Designing a minibinder against a Chloroflexota sulfotransferase

The target is a sulfotransferase from a Chloroflexota bacterium, or possibly one domain of it. The site combines a helix near the start of the chain with helices and loops from further along, and mixes aliphatic, aromatic and charged side chains.

Target sequence: MSGTSKVVERVGRLLRGGRNARAAAPSGKPAEVPEGWQVGPPDFVGVGTARSGTTWWDELIHEHPAVRRTATVPKEVHFFDRFWDGSWSDAEIGRYHGFFARPPGSKAGEWTPGYMVDFWVPALLRRAAPDARLLVMLRDPVERFRSGVTLTENRPNLSWTPRAAANGGFQRGCYADQLMRLWTVFPRDQVIILLYEECVADPRRQLRRTFEFLGLDPAAADRIDVHRRVNESRTAKVVLSREQRAALARAYALENARLADALPEIDLSRWTTAVTALGGPAA

The starting binder has 63 residues and three helices: SVREGHREVLARGAVLAEELGMTPEQMARAMIDRARERIASGELSDDDVELLEQFIADAKASL

The predicted pose of the binder on its target:
Amino acid sequence: MSGTSKVVERVGRLLRGGRNARAAAPSGKPAEVPEGWQVGPPDFVGVGTARSGTTWWDELIHEHPAVRRTATVPKEVHFFDRFWDGSWSDAEIGRYHGFFARPPGSKAGEWTPGYMVDFWVPALLRRAAPDARLLVMLRDPVERFRSGVTLTENRPNLSWTPRAAANGGFQRGCYADQLMRLWTVFPRDQVIILLYEECVADPRRQLRRTFEFLGLDPAAADRIDVHRRVNESRTAKVVLSREQRAALARAYALENARLADALPEIDLSRWTTAVTALGGPAA
Amino acid sequence: SVREGHREVLARGAVLAEELGMTPEQMARAMIDRARERIASGELSDDDVELLEQFIADAKASL
Repeated sequence: MSGTSKVVERVGRLLRGGRNARAAAPSGKPAEVPEGWQVGPPDFVGVGTARSGTTWWDELIHEHPAVRRTATVPKEVHFFDRFWDGSWSDAEIGRYHGFFARPPGSKAGEWTPGYMVDFWVPALLRRAAPDARLLVMLRDPVERFRSGVTLTENRPNLSWTPRAAANGGFQRGCYADQLMRLWTVFPRDQVIILLYEECVADPRRQLRRTFEFLGLDPAAADRIDVHRRVNESRTAKVVLSREQRAALARAYALENARLADALPEIDLSRWTTAVTALGGPAA
Repeated sequence: SVREGHREVLARGAVLAEELGMTPEQMARAMIDRARERIASGELSDDDVELLEQFIADAKASL
């Protein structure tokens, strides 16, 4: 093979790669199972959304005395990410369950916010954990986008280009399609929808609601420090101009209207884009 | 040479661009964006990063 041919082949391979790297193994290791504990399907799985306070809420859930996770299992397992190519087999079910060890009477779970975005994941999650209670945290999509851009600017080694980060950030805030897809697989009463802004406004009430949904003693919420925030960002967030905010609000308007139609019980008025998103004239 | 290889990659890209209804410039910009994404991944060796950085430079020069 000529030197020019070798360069062409090598550059081509480098440009095509990376998709296989995203199909890599799940995060962390299966549970090291303590004596008397058992593995099984997760009792709960958070499936969305990125940059919406899911780490904070997952940590509050894990302060419940009946919720357990071993040291090798992270919040975000990313177990299903690699199966976009159809490589799934039912042997994977037992491997997924191996992440979830708990003593009898306790509950285990994970929160991988990308699961809701990845169209192949809900069906596989249904096969692996048909009775799992699902959690979704929604946030004002403009603020969710701003948080995602801030993270990308502070993590220069991420694999995203600025354009890819912007497109992915926007698409992750298009909640209506993601929820409708999720609901074709899971009954609506098996999915809790939390609003980040409501969790910030009344975290104890929302945590009690979360525990009730998970079948946990809700009184535990009264004994948890719900205002402690772990790993508060010390980095200044990206400032969106008034024009950038207006452009994002217009871009989300149809999706937010569809979301309001799909979730009439949810009050979106706390979102800073709510006037435009709910069809009102700009105030 | 490395530069000759990069010109061939861009030439093959331009042929593909025509089939996809893109200009050669649009395809070269897409290849530059993809190369930057691969460098930013942290998955590549130093030699591979250097090769792609040279590719970006050569692709920009062709615009």

All structures and outcomes here, however plausible, are computed rather than measured. Each step edits the best binder so far, called the parent, and is compared with it.

Step 1 makes R12F, E37L and L52K, one in each helix. The starting design has no reliable pose, so the old residues have no known partners. Carrying these edits, the binder is probably weaker than the parent. It also lacks a settled pose, leaving no contacts to explain the drop.

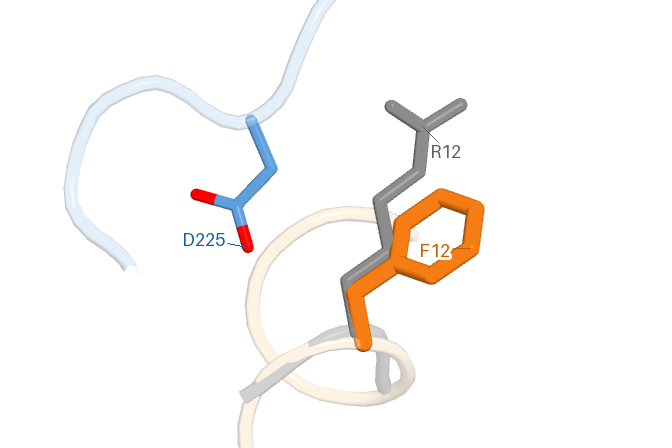
R12F near the target's Asp225, with the old binder overlaid on the new pose; in close-ups the old side chain is gray, the new one orange and the target's residues blue. Dashes in these pictures mark polar contacts in a single prediction; the description keeps to bonds found in a majority of the models.

Step 2 makes L16K in helix 1, again with no known contacts to lose. The change increases predicted affinity and is kept. A pose emerges, with Lys16 grazing the target's Phe83 and Trp84. Lysine may suit this spot because its stem can lie beside aromatic rings while its charged tip stays solvated.

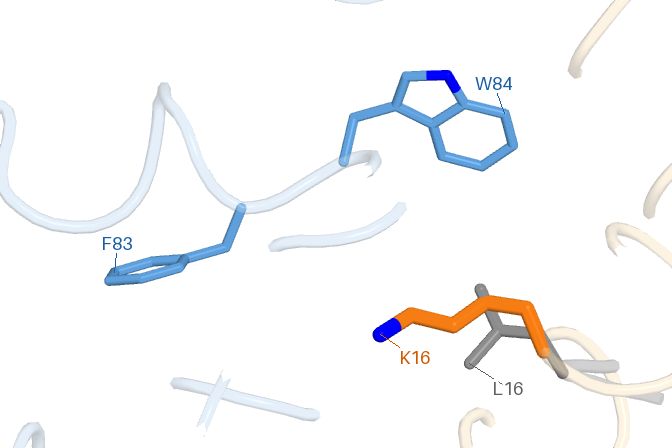
L16K beside the target's Phe83 and Trp84.

Step 3 makes E19D in helix 1, where glutamate forms a salt bridge with the target's Arg127. The variant is predicted to underperform the parent, and its pose becomes uncertain. Aspartate keeps the charge but is one carbon shorter, which seems enough to unsettle this particular parent.

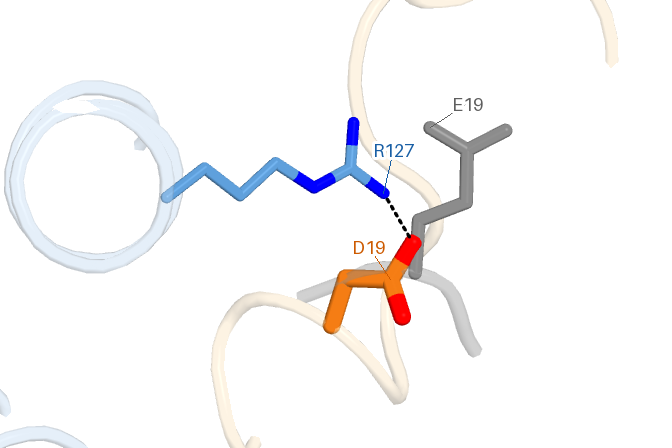
E19D beside the target's Arg127.

Step 4 makes L52F in helix 3, replacing a leucine that rests against the target's Leu14. The edit is expected to make binding worse, and no dependable pose remains. A rigid ring may fit poorly where two leucines meet.

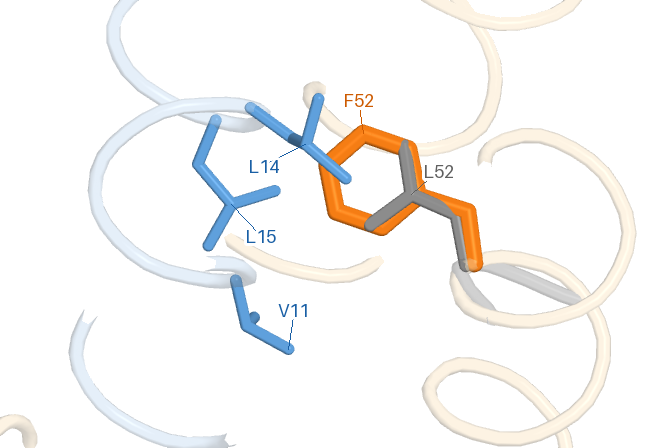
L52F with the target's Val11, Leu14 and Leu15.

Step 5 combines E19D, L20F, R38Y and L51I. Besides Glu19's salt bridge, this affects Leu20's packing against the target's Trp120 and Ala123, and Leu51's against Arg10 and Val11. The binder's Arg38 hydrogen-bonds to the backbone of the target's Leu14 and lies against Gly17. With these edits, the binder is probably far weaker. The pose dissolves, and with so many contacts altered, no single edit can be blamed.

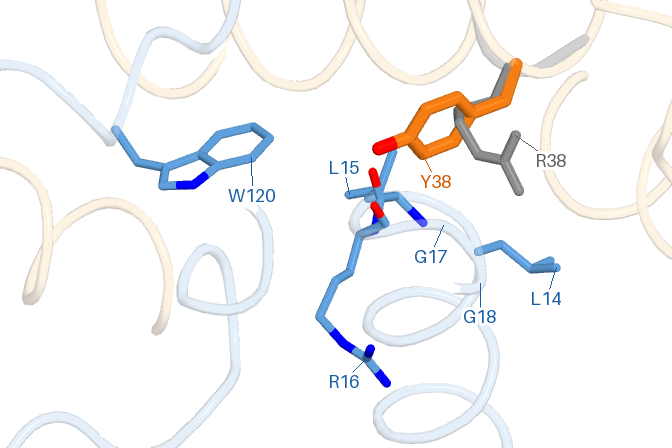
R38Y near the target's Leu14, Gly17 and Trp120.

Step 6 makes L44Y in the loop before helix 3, where leucine just brushes the target's Leu14. The change lowers predicted affinity and leaves the placement uncertain. So light a contact explains little, though tyrosine may crowd the loop.

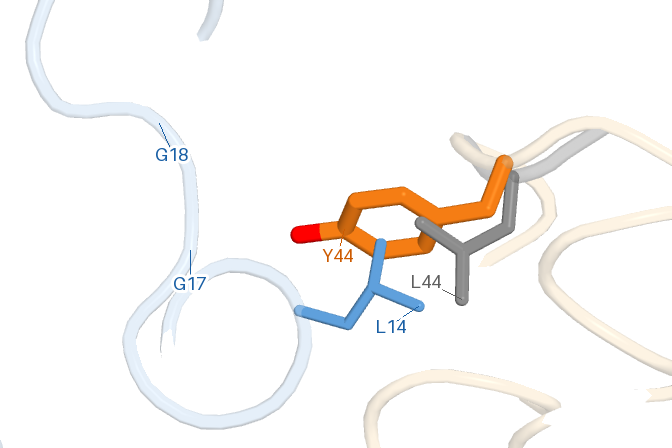
L44Y near the target's Leu14, Gly17 and Gly18.

Step 7 makes R12E, L20M, L52W and F55Y. The old residues pack against the target's Val8, Trp120 and Ala123, Leu14, and Val11, respectively. This binder is predicted to fall far short of the parent and has no clear pose. Extra bulk and a hydroxyl may disrupt helix 3's hydrophobic face, but the other edits could matter too.

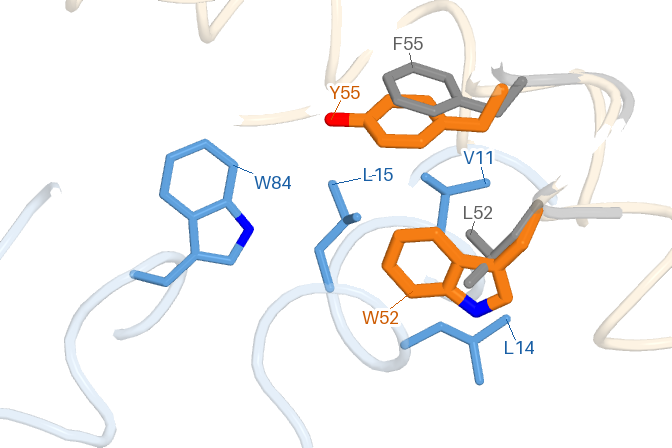
L52W and F55Y with the target's Val11, Leu14, Leu15 and Trp84.

Step 8 makes G5H, H6E, R34V and F55M. Gly5 and His6 skim the target's first helix, and Phe55 meets its Val11. Arg34, in helix 2, hydrogen-bonds to the backbone of the target's Leu15 and Arg16, packs against Leu15, Phe119 and Trp120, and pairs with Asp118. The edits make modelled binding far worse, and the pose is lost. Valine cannot reproduce arginine's polar network, making R34V a likely but unproven cause.

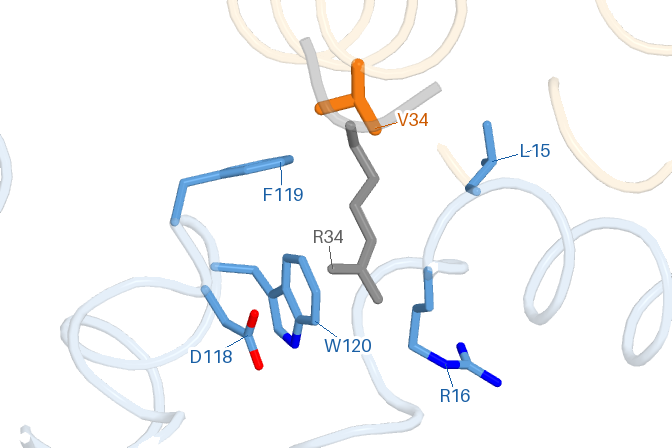
R34V among the target's Leu15, Arg16, Asp118, Phe119 and Trp120.

Step 9 makes E18K, S41E and E43Y. Glu18 has no lasting target contact, Ser41 grazes the target's Trp160 and Ala164, and Glu43 packs against and hydrogen-bonds to Trp160. Carrying these edits, the binder is probably far stronger, and it becomes the parent.

The new residues do little directly. Lys18 stays free, Glu41 brushes the target's Ala164 and Gly168, and Tyr43 brushes Arg19 and Trp160. Elsewhere, the binder's Lys16 gains packing on the target's Phe83 and a hydrogen bond to the Gly86 backbone, while Glu19 settles against Trp88. The benefit may come from better seating of helix 1.

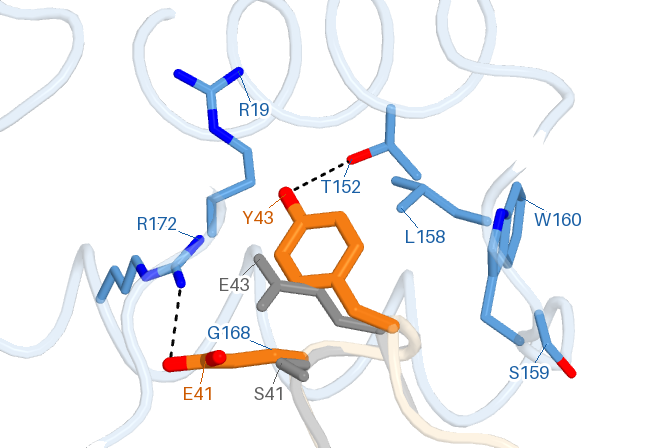
E43Y and S41E near the target's Arg19, Trp160, Gly168 and Arg172.

Step 10 makes E4L, E8I, A28T and E37F. Glu4 hydrogen-bonds to the target's Thr4, Glu8 lies against Val8, Ala28 has no steady partner, and Glu37 just reaches Gln171. Together the changes increase predicted affinity, and all are kept.

Leu4 and Ile8 now pack against the target's Thr4 and Val8, while Thr28 stays free. Phe37 nestles against the target's Val117, Gln171 and Arg172. The binder's Ala40 also gains Gln171, though Arg12 loosens from Val8. Replacing acids with hydrophobic side chains plausibly buries more surface at less cost in desolvation, although no edit is isolated.

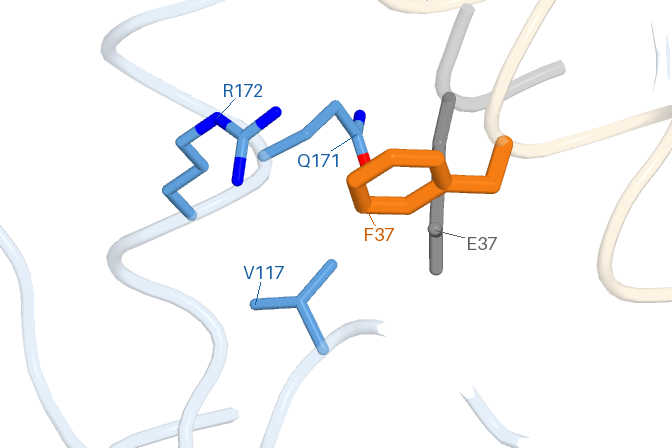
E37F with the target's Val117, Gln171 and Arg172.

Step 11 makes E19D, E25A and E53Q. Glu19 now packs against the target's Trp88 and has a backbone hydrogen bond with Arg127, while the other two lack steady contacts. The variant is predicted to underperform the parent. Asp19 gives up Trp88 but keeps the hydrogen bond and adds a salt bridge to Arg127, and Ala25 and Gln53 remain free. The binder's Arg38 gains the target's Leu15, while Lys16 loses a hydrogen bond to the Phe83 backbone. These trades point to no clear cause.

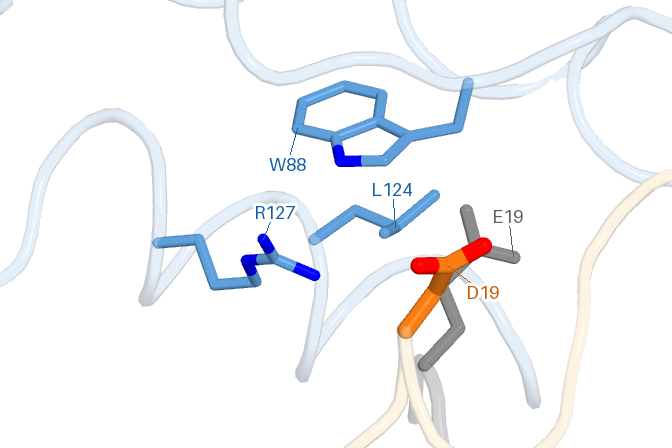
E19D with the target's Trp88, Leu124 and Arg127.

Step 12 pairs E19D and E25A with Q26E, in helix 2, where glutamine has no steady target contact. Predicted binding is about the same, so the parent stays. Asp19 makes the same trade, Ala25 and Glu26 stay free, and the binder's Met22, Arg38 and Tyr43 pick up contacts. Aspartate seems tolerable in this setting, which casts suspicion on E53Q in the previous step.

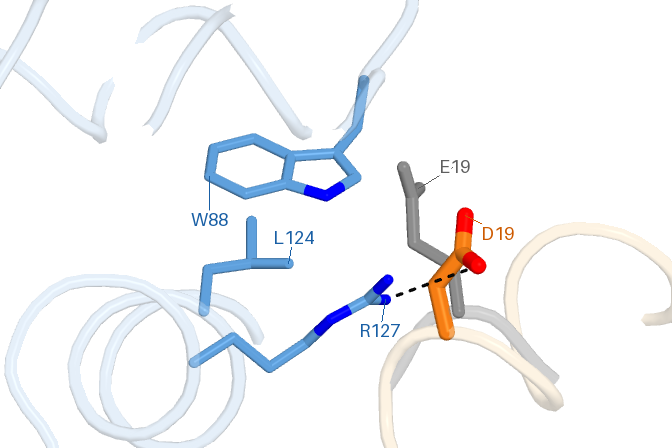
E19D beside the target's Trp88, Leu124 and Arg127.

Step 13 makes V9A, R12Y, F37W and E41S. Val9 packs against the target's Val8 and Val11, and Arg12 grazes Val8. Phe37 sits on the target's Val117, Gln171 and Arg172, and Glu41 now forms a salt bridge with that arginine. Carrying these edits, the binder is probably far weaker.

The pose shifts. Tyr12 packs against the target's Val8, but Ala9 only brushes Val11, Trp37 keeps only Gln171, and Ser41 merely grazes Asn167. The binder's Leu20 and Ala40 lose packing too. A weakened hold on both the valines and Arg172 likely contributes.

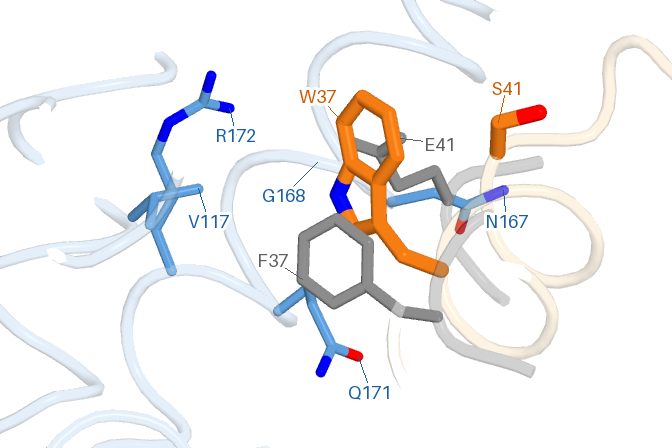
F37W and E41S near the target's Val117, Asn167, Gln171 and Arg172.

Step 14 makes G5D, A35Y and R38L. Gly5 skims the target's Thr4, Val7 and Val8, Ala35 brushes Leu15, and Arg38 still holds the Leu14 backbone and lies against Gly17. The changes sharply decrease predicted affinity, and no reliable pose survives. Crowding at the two small positions or the loss of arginine could be responsible.

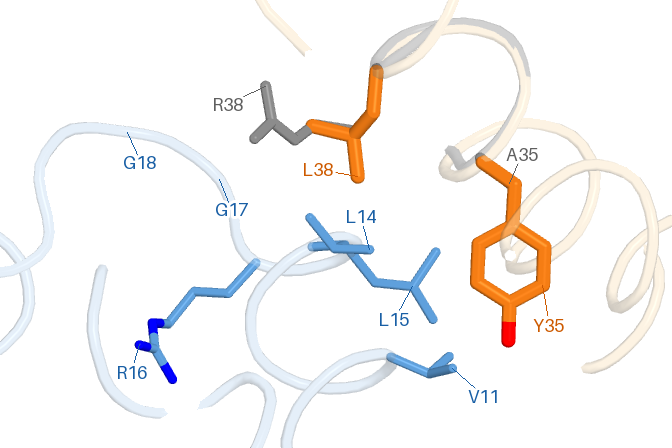
R38L and A35Y near the target's Leu14, Leu15 and Gly17.

Step 15 makes R38L alone, removing the same contacts with the target's Leu14 and Gly17. This binder is predicted to trail the parent by far, again without a settled pose, so this edit alone suffices for a large loss. Arginine probably caps an exposed carbonyl near the end of the target's helix, which leucine cannot do.

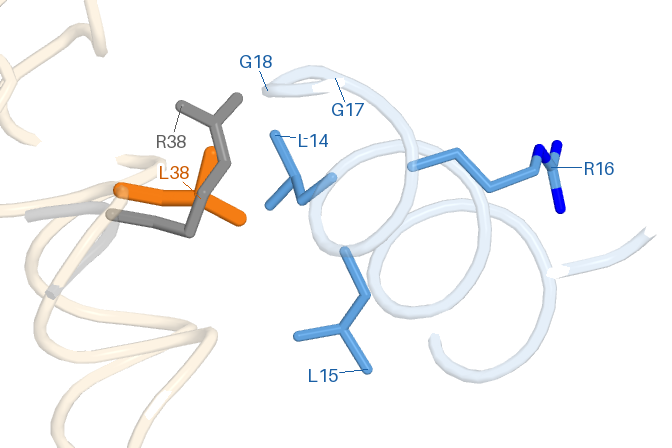
R38L with the target's Leu14, Leu15, Arg16 and Gly17.

Step 16 makes E53Q alone, at a helix 3 glutamate with no steady target contact. The edit is expected to make binding worse, in keeping with step 11. Gln53 has no steady partner either, so contacts do not explain the result. The charge may matter within the binder or at long range.

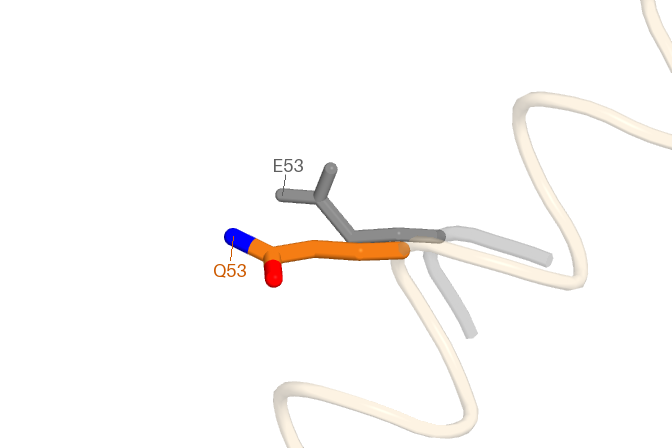
E53Q, with no target residue close enough to draw.

The overall best is the step 10 design, carrying E4L, E8I, L16K, E18K, A28T, E37F, S41E and E43Y. It has a confidently modelled interface and is predicted to bind far better than the start.

Final sequence: SVRLGHRIVLARGAVKAKELGMTPEQMTRAMIDRARFRIAEGYLSDDDVELLEQFIADAKASL

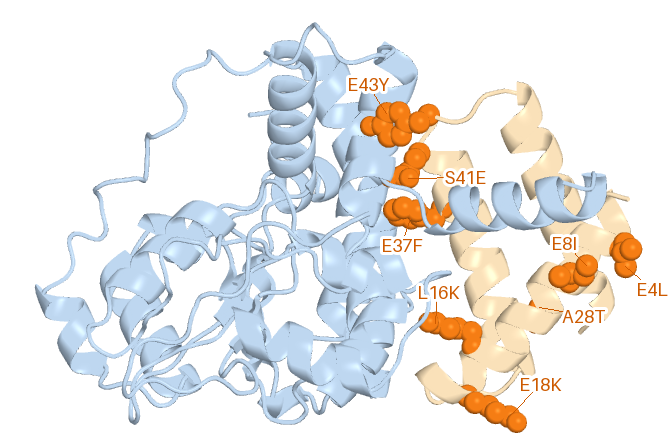
The final complex, with the target pale blue, the binder pale orange and side chains that differ from the start as orange spheres.

The predictions favor a binder that covers the target's first helix with hydrophobic side chains: Leu4, Ile8 and Val9 from helix 1, and Leu51, Leu52 and Phe55 from helix 3, with Asp48 pairing with the target's Arg10. They favor arginines at binder positions 34 and 38 to hydrogen-bond to the backbone where that helix ends, with the clearest evidence for Arg38.

Around this core, the models favor Lys16 by the target's Phe83, Glu19 near Trp88 and Arg127, and Leu20 against Trp120. The binder's Met27, Ala30 and Met31 cover the target's Trp84 and Phe119, while Phe37 and Glu41 engage Arg172, though their separate contributions are untested. The predictions argue against replacing either arginine with a hydrophobic residue, putting aromatics at 44 or 52, and swapping Glu53 for glutamine, even though it makes no steady contact with the target.